# Mutating a minibinder against Pseudomonas signal peptidase I

Target, Pseudomonas signal peptidase I (possibly a single domain): MSDTRSVPPTVGDIVVFRHAGTLFIFRVAGVGNDILAIVNGDLIRNAENLGTFHARAGAKKAYSLDMTPVRVEPGHVYLLGDNRDNNNDSRFMGQVNLENVVGKVTGIRFSKEWSRIGTIFP

Starting binder, 92 residues: HHYFIIEVLIAMIYAAINGGAGEGEPPEPMSPEMKEVYKKIIKAIKKIIRENPDASEEELLEKIEEMLEEFEEEYPDFHYPQLEVEPYNPNQ

This is the structural model for those sequences.
Amino acid sequence: MSDTRSVPPTVGDIVVFRHAGTLFIFRVAGVGNDILAIVNGDLIRNAENLGTFHARAGAKKAYSLDMTPVRVEPGHVYLLGDNRDNNNDSRFMGQVNLENVVGKVTGIRFSKEWSRIGTIFP
Amino acid sequence: HHYFIIEVLIAMIYAAINGGAGEGEPPEPMSPEMKEVYKKIIKAIKKIIRENPDASEEELLEKIEEMLEEFEEEYPDFHYPQLEVEPYNPNQ
Repeated sequence: MSDTRSVPPTVGDIVVFRHAGTLFIFRVAGVGNDILAIVNGDLIRNAENLGTFHARAGAKKAYSLDMTPVRVEPGHVYLLGDNRDNNNDSRFMGQVNLENVVGKVTGIRFSKEWSRIGTIFP
Repeated sequence: HHYFIIEVLIAMIYAAINGGAGEGEPPEPMSPEMKEVYKKIIKAIKKIIRENPDASEEELLEKIEEMLEEFEEEYPDFHYPQLEVEPYNPNQ
């Protein structure tokens, strides 16, 4: 089997994607055919309450606390920033076509050594 | 010029500033002081790119690393996040 394909992002993954010529990094809240809403800060996915879903505590903006239902189109992902008050994510830029996803974040490390900036891509 | 690794670095710094996505540590909001350090770093990166229009991405990354070492000396509590990223190629 050719291993040139990638596993599609799933809910909870963090992805790197291009929008309007710029790269962004956000978390996948929904995948194709999902119905998503936010009710009092909780992410509702296909009628299941997922709780705050990585949201930073203390969100105050109306758009962080409530979102009317959105259906994610096939071949798309719906992306949310963890700091719901302060990120221009899918709530504003729209859902993201998978062809614009360039990578999945598989780990985050904090380092006191500056030896390998930009070496993270395998 | 499209400097993909540098673009990911800038996106990661903005994600750290804005709290866009972070698995695990640190769980705390970034202090206003540290946000300003990261903003200075972004400005310095953009200046390096602008001042070296014929440089390769590898050459730019070396200059960026030197600049970050200087920031680390001035800001000893500064920790640079590194991301592991798996390339994604969509299948139909």

The site centres on a target strand running from V102 to S111 and the following loop, which carries W114 and R116. The binder pairs its own strand, around Y80 to E86, with that edge. Its first helix lies against target L23 and I25, and the loop after that helix meets target D82 and N83.

All structures and outcomes here are computed predictions, and real binding may differ. Each round mutates the baseline, the best binder so far.

## Round 1: M12→A and Q82→I

Q: Helix residue M12 grazes target I25. Strand residue Q82 pairs with the backbone of target R109 and packs against target I120. How does the M12→A, Q82→I variant fare against the starting baseline?

A: It is predicted to fare better, and both mutations carry forward. A12 still grazes target I25, while I82 keeps the pairing and packs against target R109, S111 and R116. Branched isoleucine plausibly suits a strand, though the mutations' effects cannot be separated.

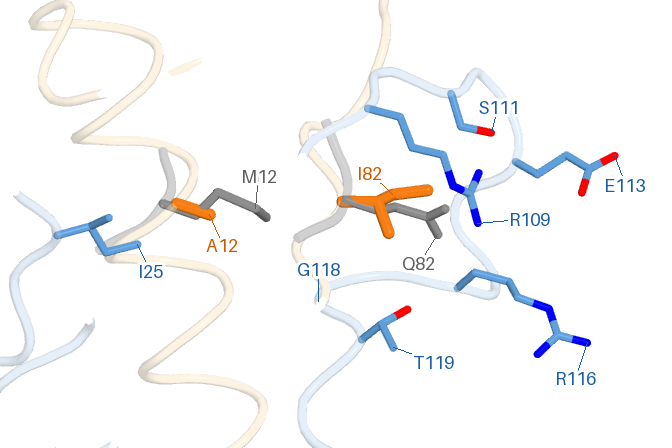
Q82→I and M12→A near target I25, R109, S111 and R116, with old side chains gray, new ones orange and target residues blue. Here and below, any dashes link polar atoms that lie close in one sampled model; the text follows the consensus of the predictions, so the two can differ.

## Round 2: L9→Y and P26→G

Q: Helix residue L9 rests on target I117, and loop residue P26 brushes target R56. Do L9→Y and P26→G leave the target bound more firmly?

A: No, far less firmly, by prediction, so the baseline stays. The binder shifts, Y9 finds no steady partner, and G26 only brushes target N86. Tyrosine may be too bulky, or glycine may loosen the loop.

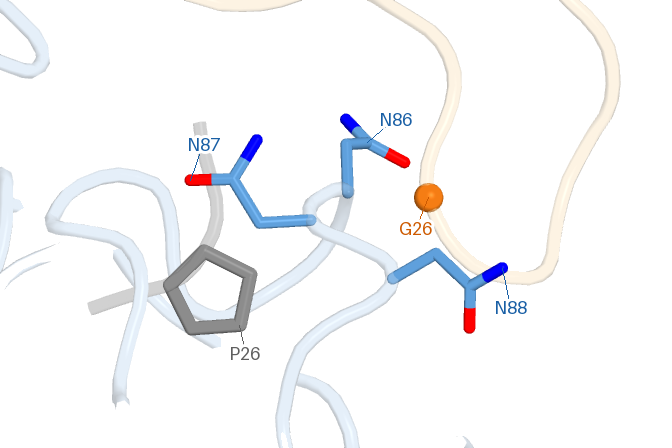
P26→G near target N86, N87 and N88, with the old binder laid onto the new pose.

## Round 3: G19→I and G24→D

Q: In the binder's loop, G19 hydrogen-bonds through its backbone to target N83 and N87, while G24 has no steady contact. Do G19→I and G24→D gain or lose affinity?

A: They lose much predicted affinity and are dropped. The pose moves, I19 meets target I108, and D24 stays free. The backbone bonds from binder positions 18 and 19 vanish, suggesting that this turn needs glycine's flexibility.

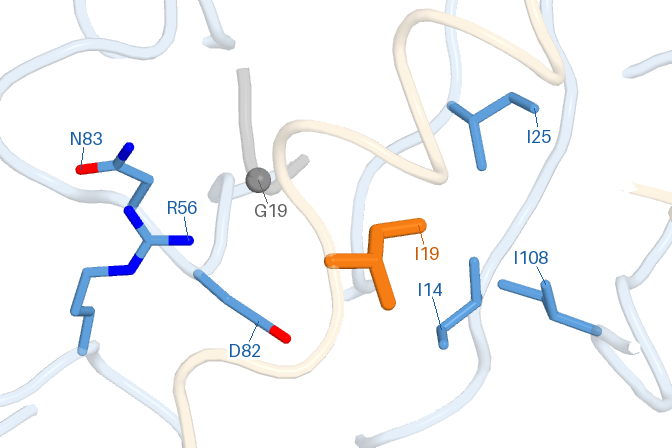
G19→I near target D82, N83 and I108.

## Round 4: P29→I and E84→A

Q: Loop residue P29 packs against target R56, and strand residue E84 makes backbone bonds with target T106 and G107. How do P29→I and E84→A rate?

A: Very harmful, most likely, and neither is kept. The prediction gives no reliable placement for the binder, so contacts cannot explain the result.

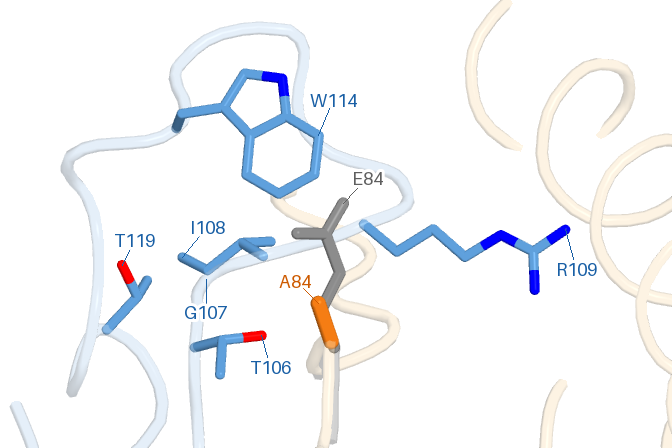
E84→A near target T106, G107 and R109.

## Round 5: H79→E

Q: H79, just before the binder's strand, touches target F110, S111 and K112. How does H79→E fare against the baseline?

A: It is predicted to fare better and joins the baseline. E79 keeps target F110 and S111, and binder E65 gains a salt bridge to target R116. Negative charge may suit this basic stretch, although E79 forms no salt bridge itself.

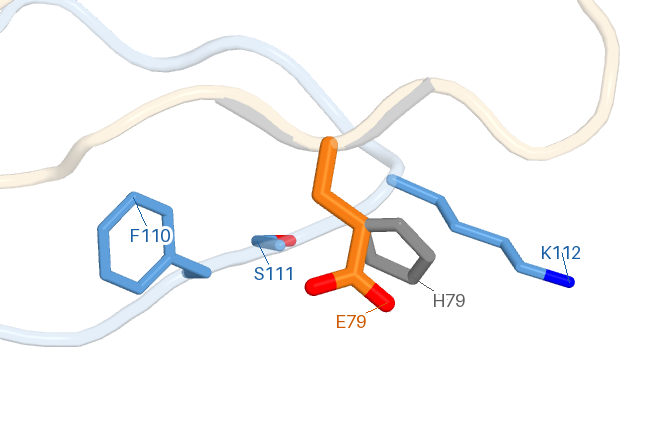
H79→E beside target F110, S111 and K112.

## Round 6: E7→I and P81→I

Q: Helix residue E7 forms a salt bridge with target R18 and touches target L23. Strand residue P81 sits on target F110. Do E7→I and P81→I make binding firmer?

A: No, the modelled binding is far weaker, and both are discarded. The binder shifts, I7 has no steady contact, and I81 meets target I108. Losing either the charge pair or the proline's fit could be responsible.

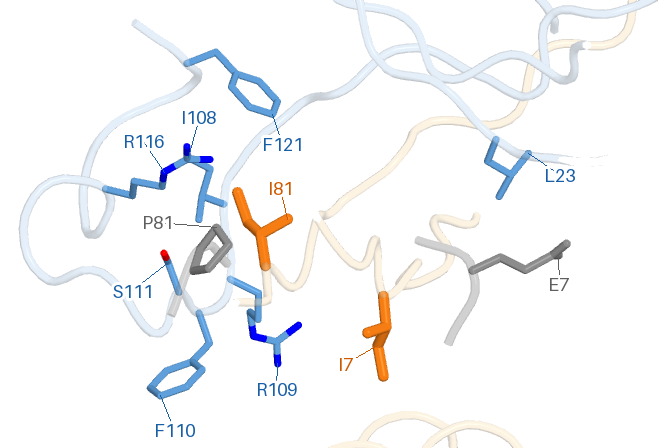
P81→I and E7→I near target L23, I108 and F110.

## Round 7: P29→Q and P81→T

Q: Binder P29 and P81 lean on target R56 and F110, respectively. Do P29→Q and P81→T gain or lose affinity?

A: Predicted affinity falls sharply, so both prolines stay. Q29 has no steady partner, T81 meets target I108, and the shifted binder loses backbone bonds to target N83 and N87. The rigid rings may help hold the pose.

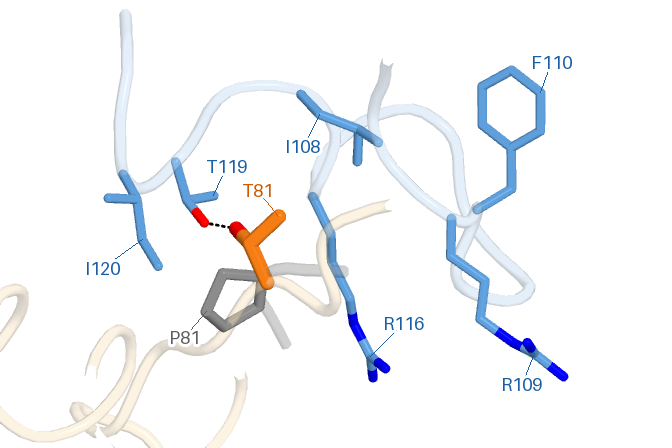
P81→T near target I108 and F110.

## Round 8: I5→V and P81→D

Q: Helix residue I5 touches target T119, and P81 rests on target F110. How do I5→V and P81→D rate?

A: Strongly harmful, the prediction suggests, and neither is kept. V5 loses its contact, D81 lies against target I108 and F110, and binder E79 loses its packing. Charge probably suits that hydrophobic patch poorly. Every P81 replacement so far does badly, implicating the proline, though none is tested alone.

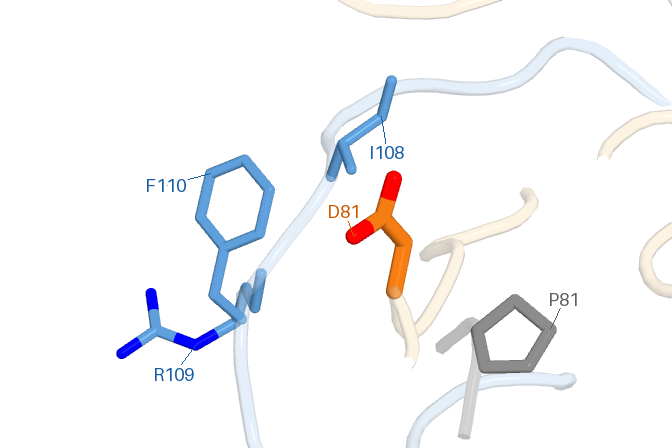
P81→D beside target I108, R109 and F110.

## Round 9: I82→F and E86→D

Q: In the binder's strand, I82 packs against target R109 and I117, and E86 pairs with the backbone of target K104. How does the I82→F, E86→D variant fare?

A: It is predicted to fare far worse and is set aside. Both positions keep their backbone pairing, but F82 packs against target S111 and R116 instead, and binder E65 loses its salt bridge. The ring may crowd that loop, though D86 could also contribute.

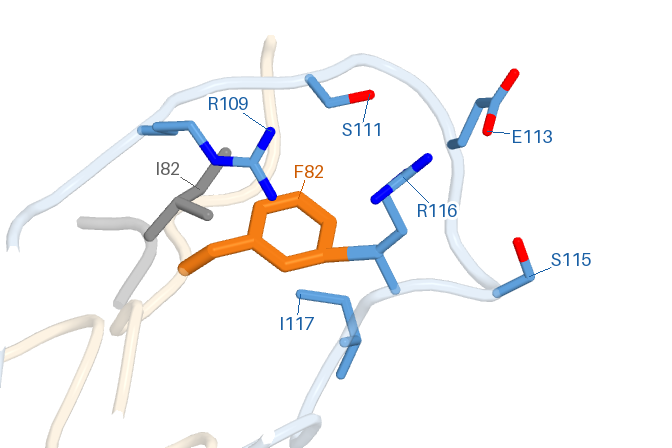
I82→F near target R109, S111, R116 and I117.

## Round 10: E7→Y and L9→V

Q: Binder E7 pairs with the charge of target R18, and L9 now touches target W114 and I117. Do E7→Y and L9→V bind the target more firmly?

A: No, less firmly in the model, and the baseline stands. V9 keeps both partners, while Y7 touches target L23 but cannot form the salt bridge. As in round 6, the missing charge is a likely cause.

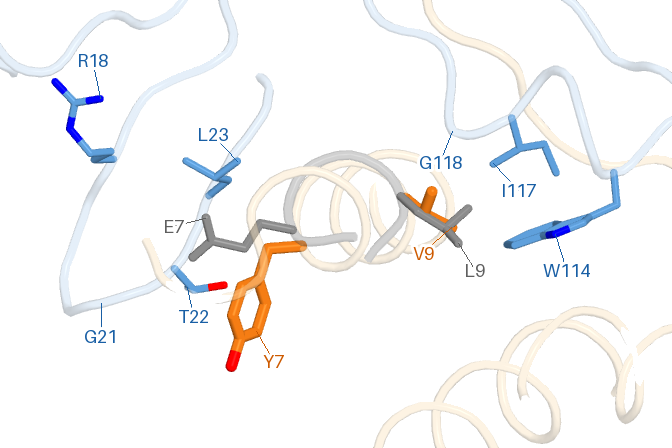
E7→Y and L9→V near target R18, L23, W114 and I117.

## Round 11: E79→H and I82→Q

Q: Binder E79 touches target F110 and S111, and I82 touches target R109 and I117. Does restoring the starting residues, with E79→H and I82→Q, gain or lose affinity?

A: It loses predicted affinity, so E79 and I82 remain. H79 touches target F110 and K112, and Q82 trades its packing for a hydrogen bond to the backbone of target R116. Given round 5, position 79 alone might explain the loss.

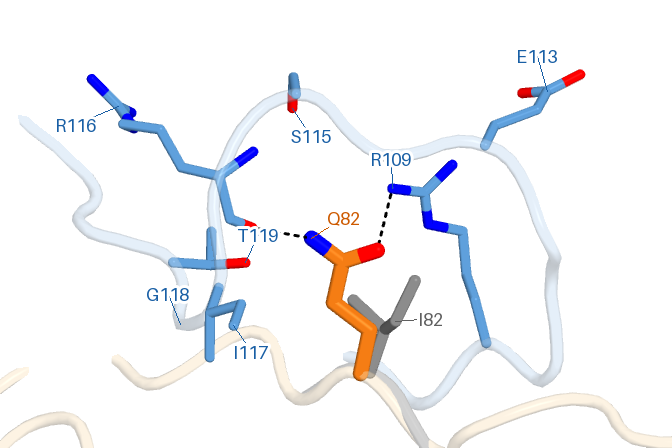
I82→Q near target R109, R116 and I117.

## Round 12: N91→H

Q: N91, in the binder's tail, has no steady target contact. How does N91→H rate?

A: Neutral, most likely, and the baseline is unchanged. H91 reaches target E99, but this peripheral contact apparently adds little.

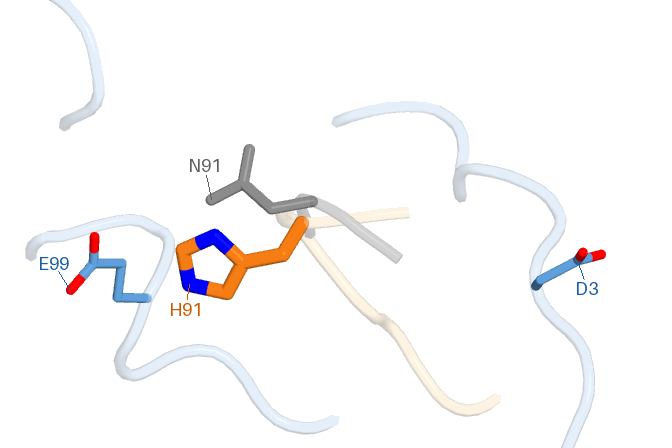
N91→H near target D3 and E99.

## Round 13: Y80→K

Q: Strand residue Y80 pairs with the backbone of target S111 and packs against target K112, E113 and W114. How does Y80→K fare?

A: It is predicted to fare worse, so tyrosine stays. K80 keeps the pairing but packs only against target W114. The broad ring probably covers this loop better than a slender, positive side chain.

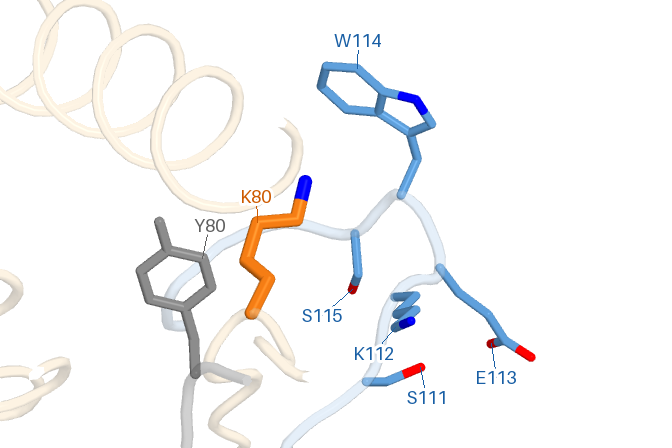
Y80→K beside target S111, K112, E113 and W114.

## Round 14: L83→G

Q: Strand residue L83 packs against target I108. Does L83→G leave the target bound more firmly?

A: No, far less firmly by prediction, and it is dropped. G83 only skims target G107, I108 and I120, and binder I82 loses its packing on target R109. Glycine offers no side chain and probably makes the strand too flexible.

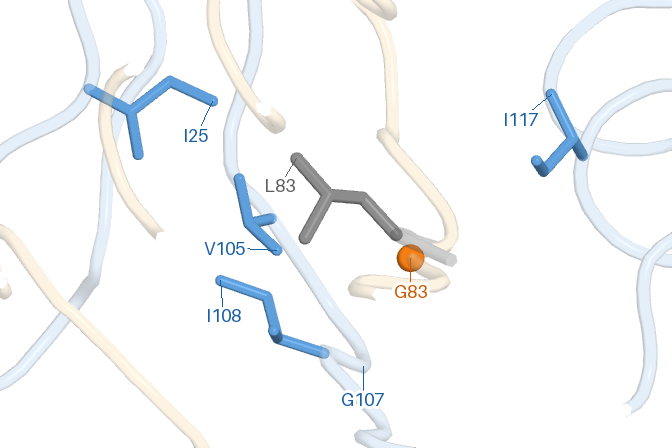
L83→G near target I25, V105, G107 and I108.

## Round 15: P29→K and Y80→M

Q: Binder P29 touches target R56, and Y80 covers target K112 to W114. Do P29→K and Y80→M gain or lose affinity?

A: They lose predicted affinity, and neither carries forward. K29 has no steady partner. M80, like K80, keeps the backbone pairing but packs only against target W114, again suggesting that the ring matters.

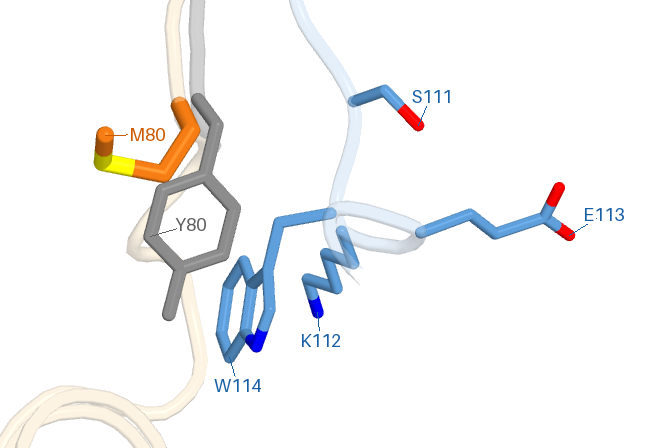
Y80→M beside target K112, E113 and W114.

## Round 16: E23→Q and L83→A

Q: Loop residue E23 grazes target I108, against which binder L83 packs. How do E23→Q and L83→A rate?

A: Neutral, most likely, so the baseline stays. Q23 brushes target T106 to I108, and A83 lightly meets target I25, V105 and nearby residues. Glycine's predicted cost may therefore reflect flexibility more than the loss of leucine's bulk.

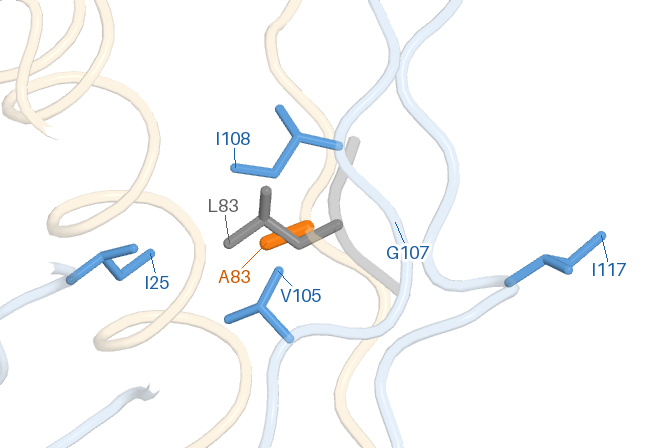
L83→A near target I25, V105 and I108.

## Round 17: E25→Q and V85→I

Q: Loop residue E25 has no steady contact, and strand residue V85 packs against target V16 and G103. How does the E25→Q, V85→I variant fare?

A: It is predicted to fare about equally and is not adopted. Q25 grazes target R56. I85 keeps valine's partners, reaches target F121 and pairs with the backbone of target I120. Either branched residue seems to fit.

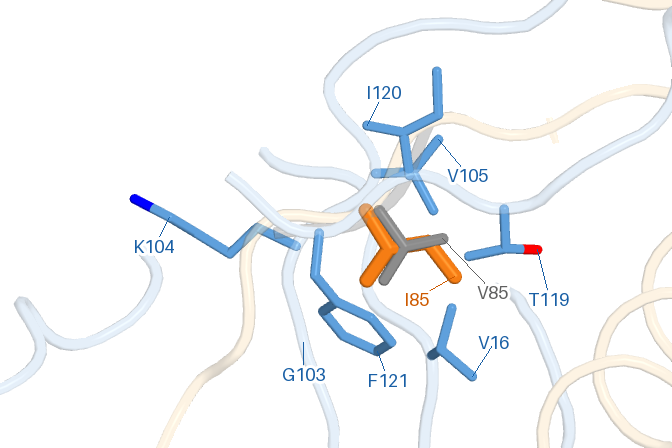
V85→I near target V16, G103, I120 and F121.

## Round 18: L9→M and L83→V

Q: Binder L9 rests on target W114 and I117, and L83 on target I108. Do L9→M and L83→V make binding firmer?

A: Yes, the modelled binding is firmer, and both join the baseline. M9 keeps target W114, V83 packs against target I25 and V105, and binder E84 gains a salt bridge to target R109. Valine favors strands and may seat better here, though methionine could share the credit.

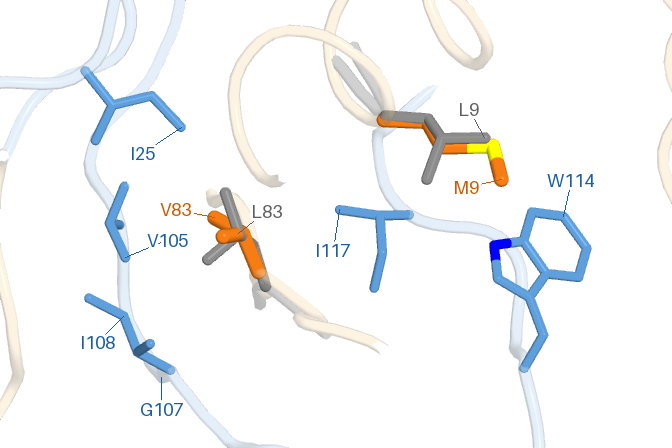
L83→V and L9→M near target I25, V105 and W114.

## The best design

The round 18 binder carries L9→M, M12→A, H79→E, Q82→I and L83→V. It is predicted to bind far better than the start, with a confidently modelled interface.

Final binder: HHYFIIEVMIAAIYAAINGGAGEGEPPEPMSPEMKEVYKKIIKAIKKIIRENPDASEEELLEKIEEMLEEFEEEYPDFEYPIVEVEPYNPNQ

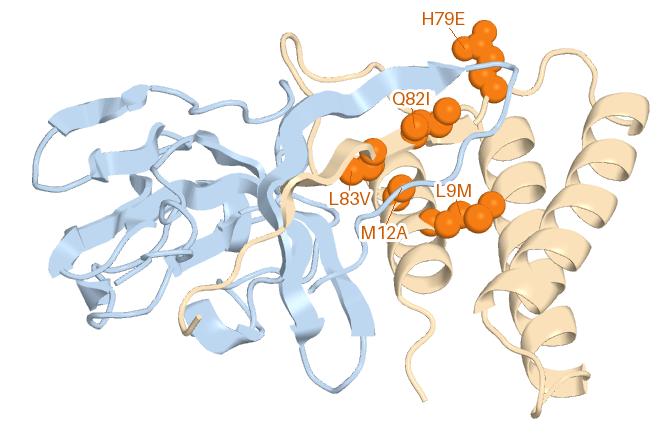
The final complex, with the target pale blue, the binder pale orange and side chains that differ from the start as orange spheres.

## What this target wants

The predictions favor a binder strand, positions 80 to 86, paired along target K104 to S111. They prefer aromatic Y80 against the loop bearing target W114, P81 on target F110, and compact branched residues at 82, 83 and 85. Beyond the strand, binder Y88 packs against target S6 to P9 and L98, though no round tests it.

Elsewhere in the binder, they favor glutamate at 79, an acid at 7 facing target R18, leucine or methionine at 9 against target W114, and glycine at 19 beside target N83.

The clearest things to avoid are glycine at 83 and lysine at 80, each tested alone. Paired mutations also warn against replacing P81, P29, E7 or G19, and against large rings at 9 or 82.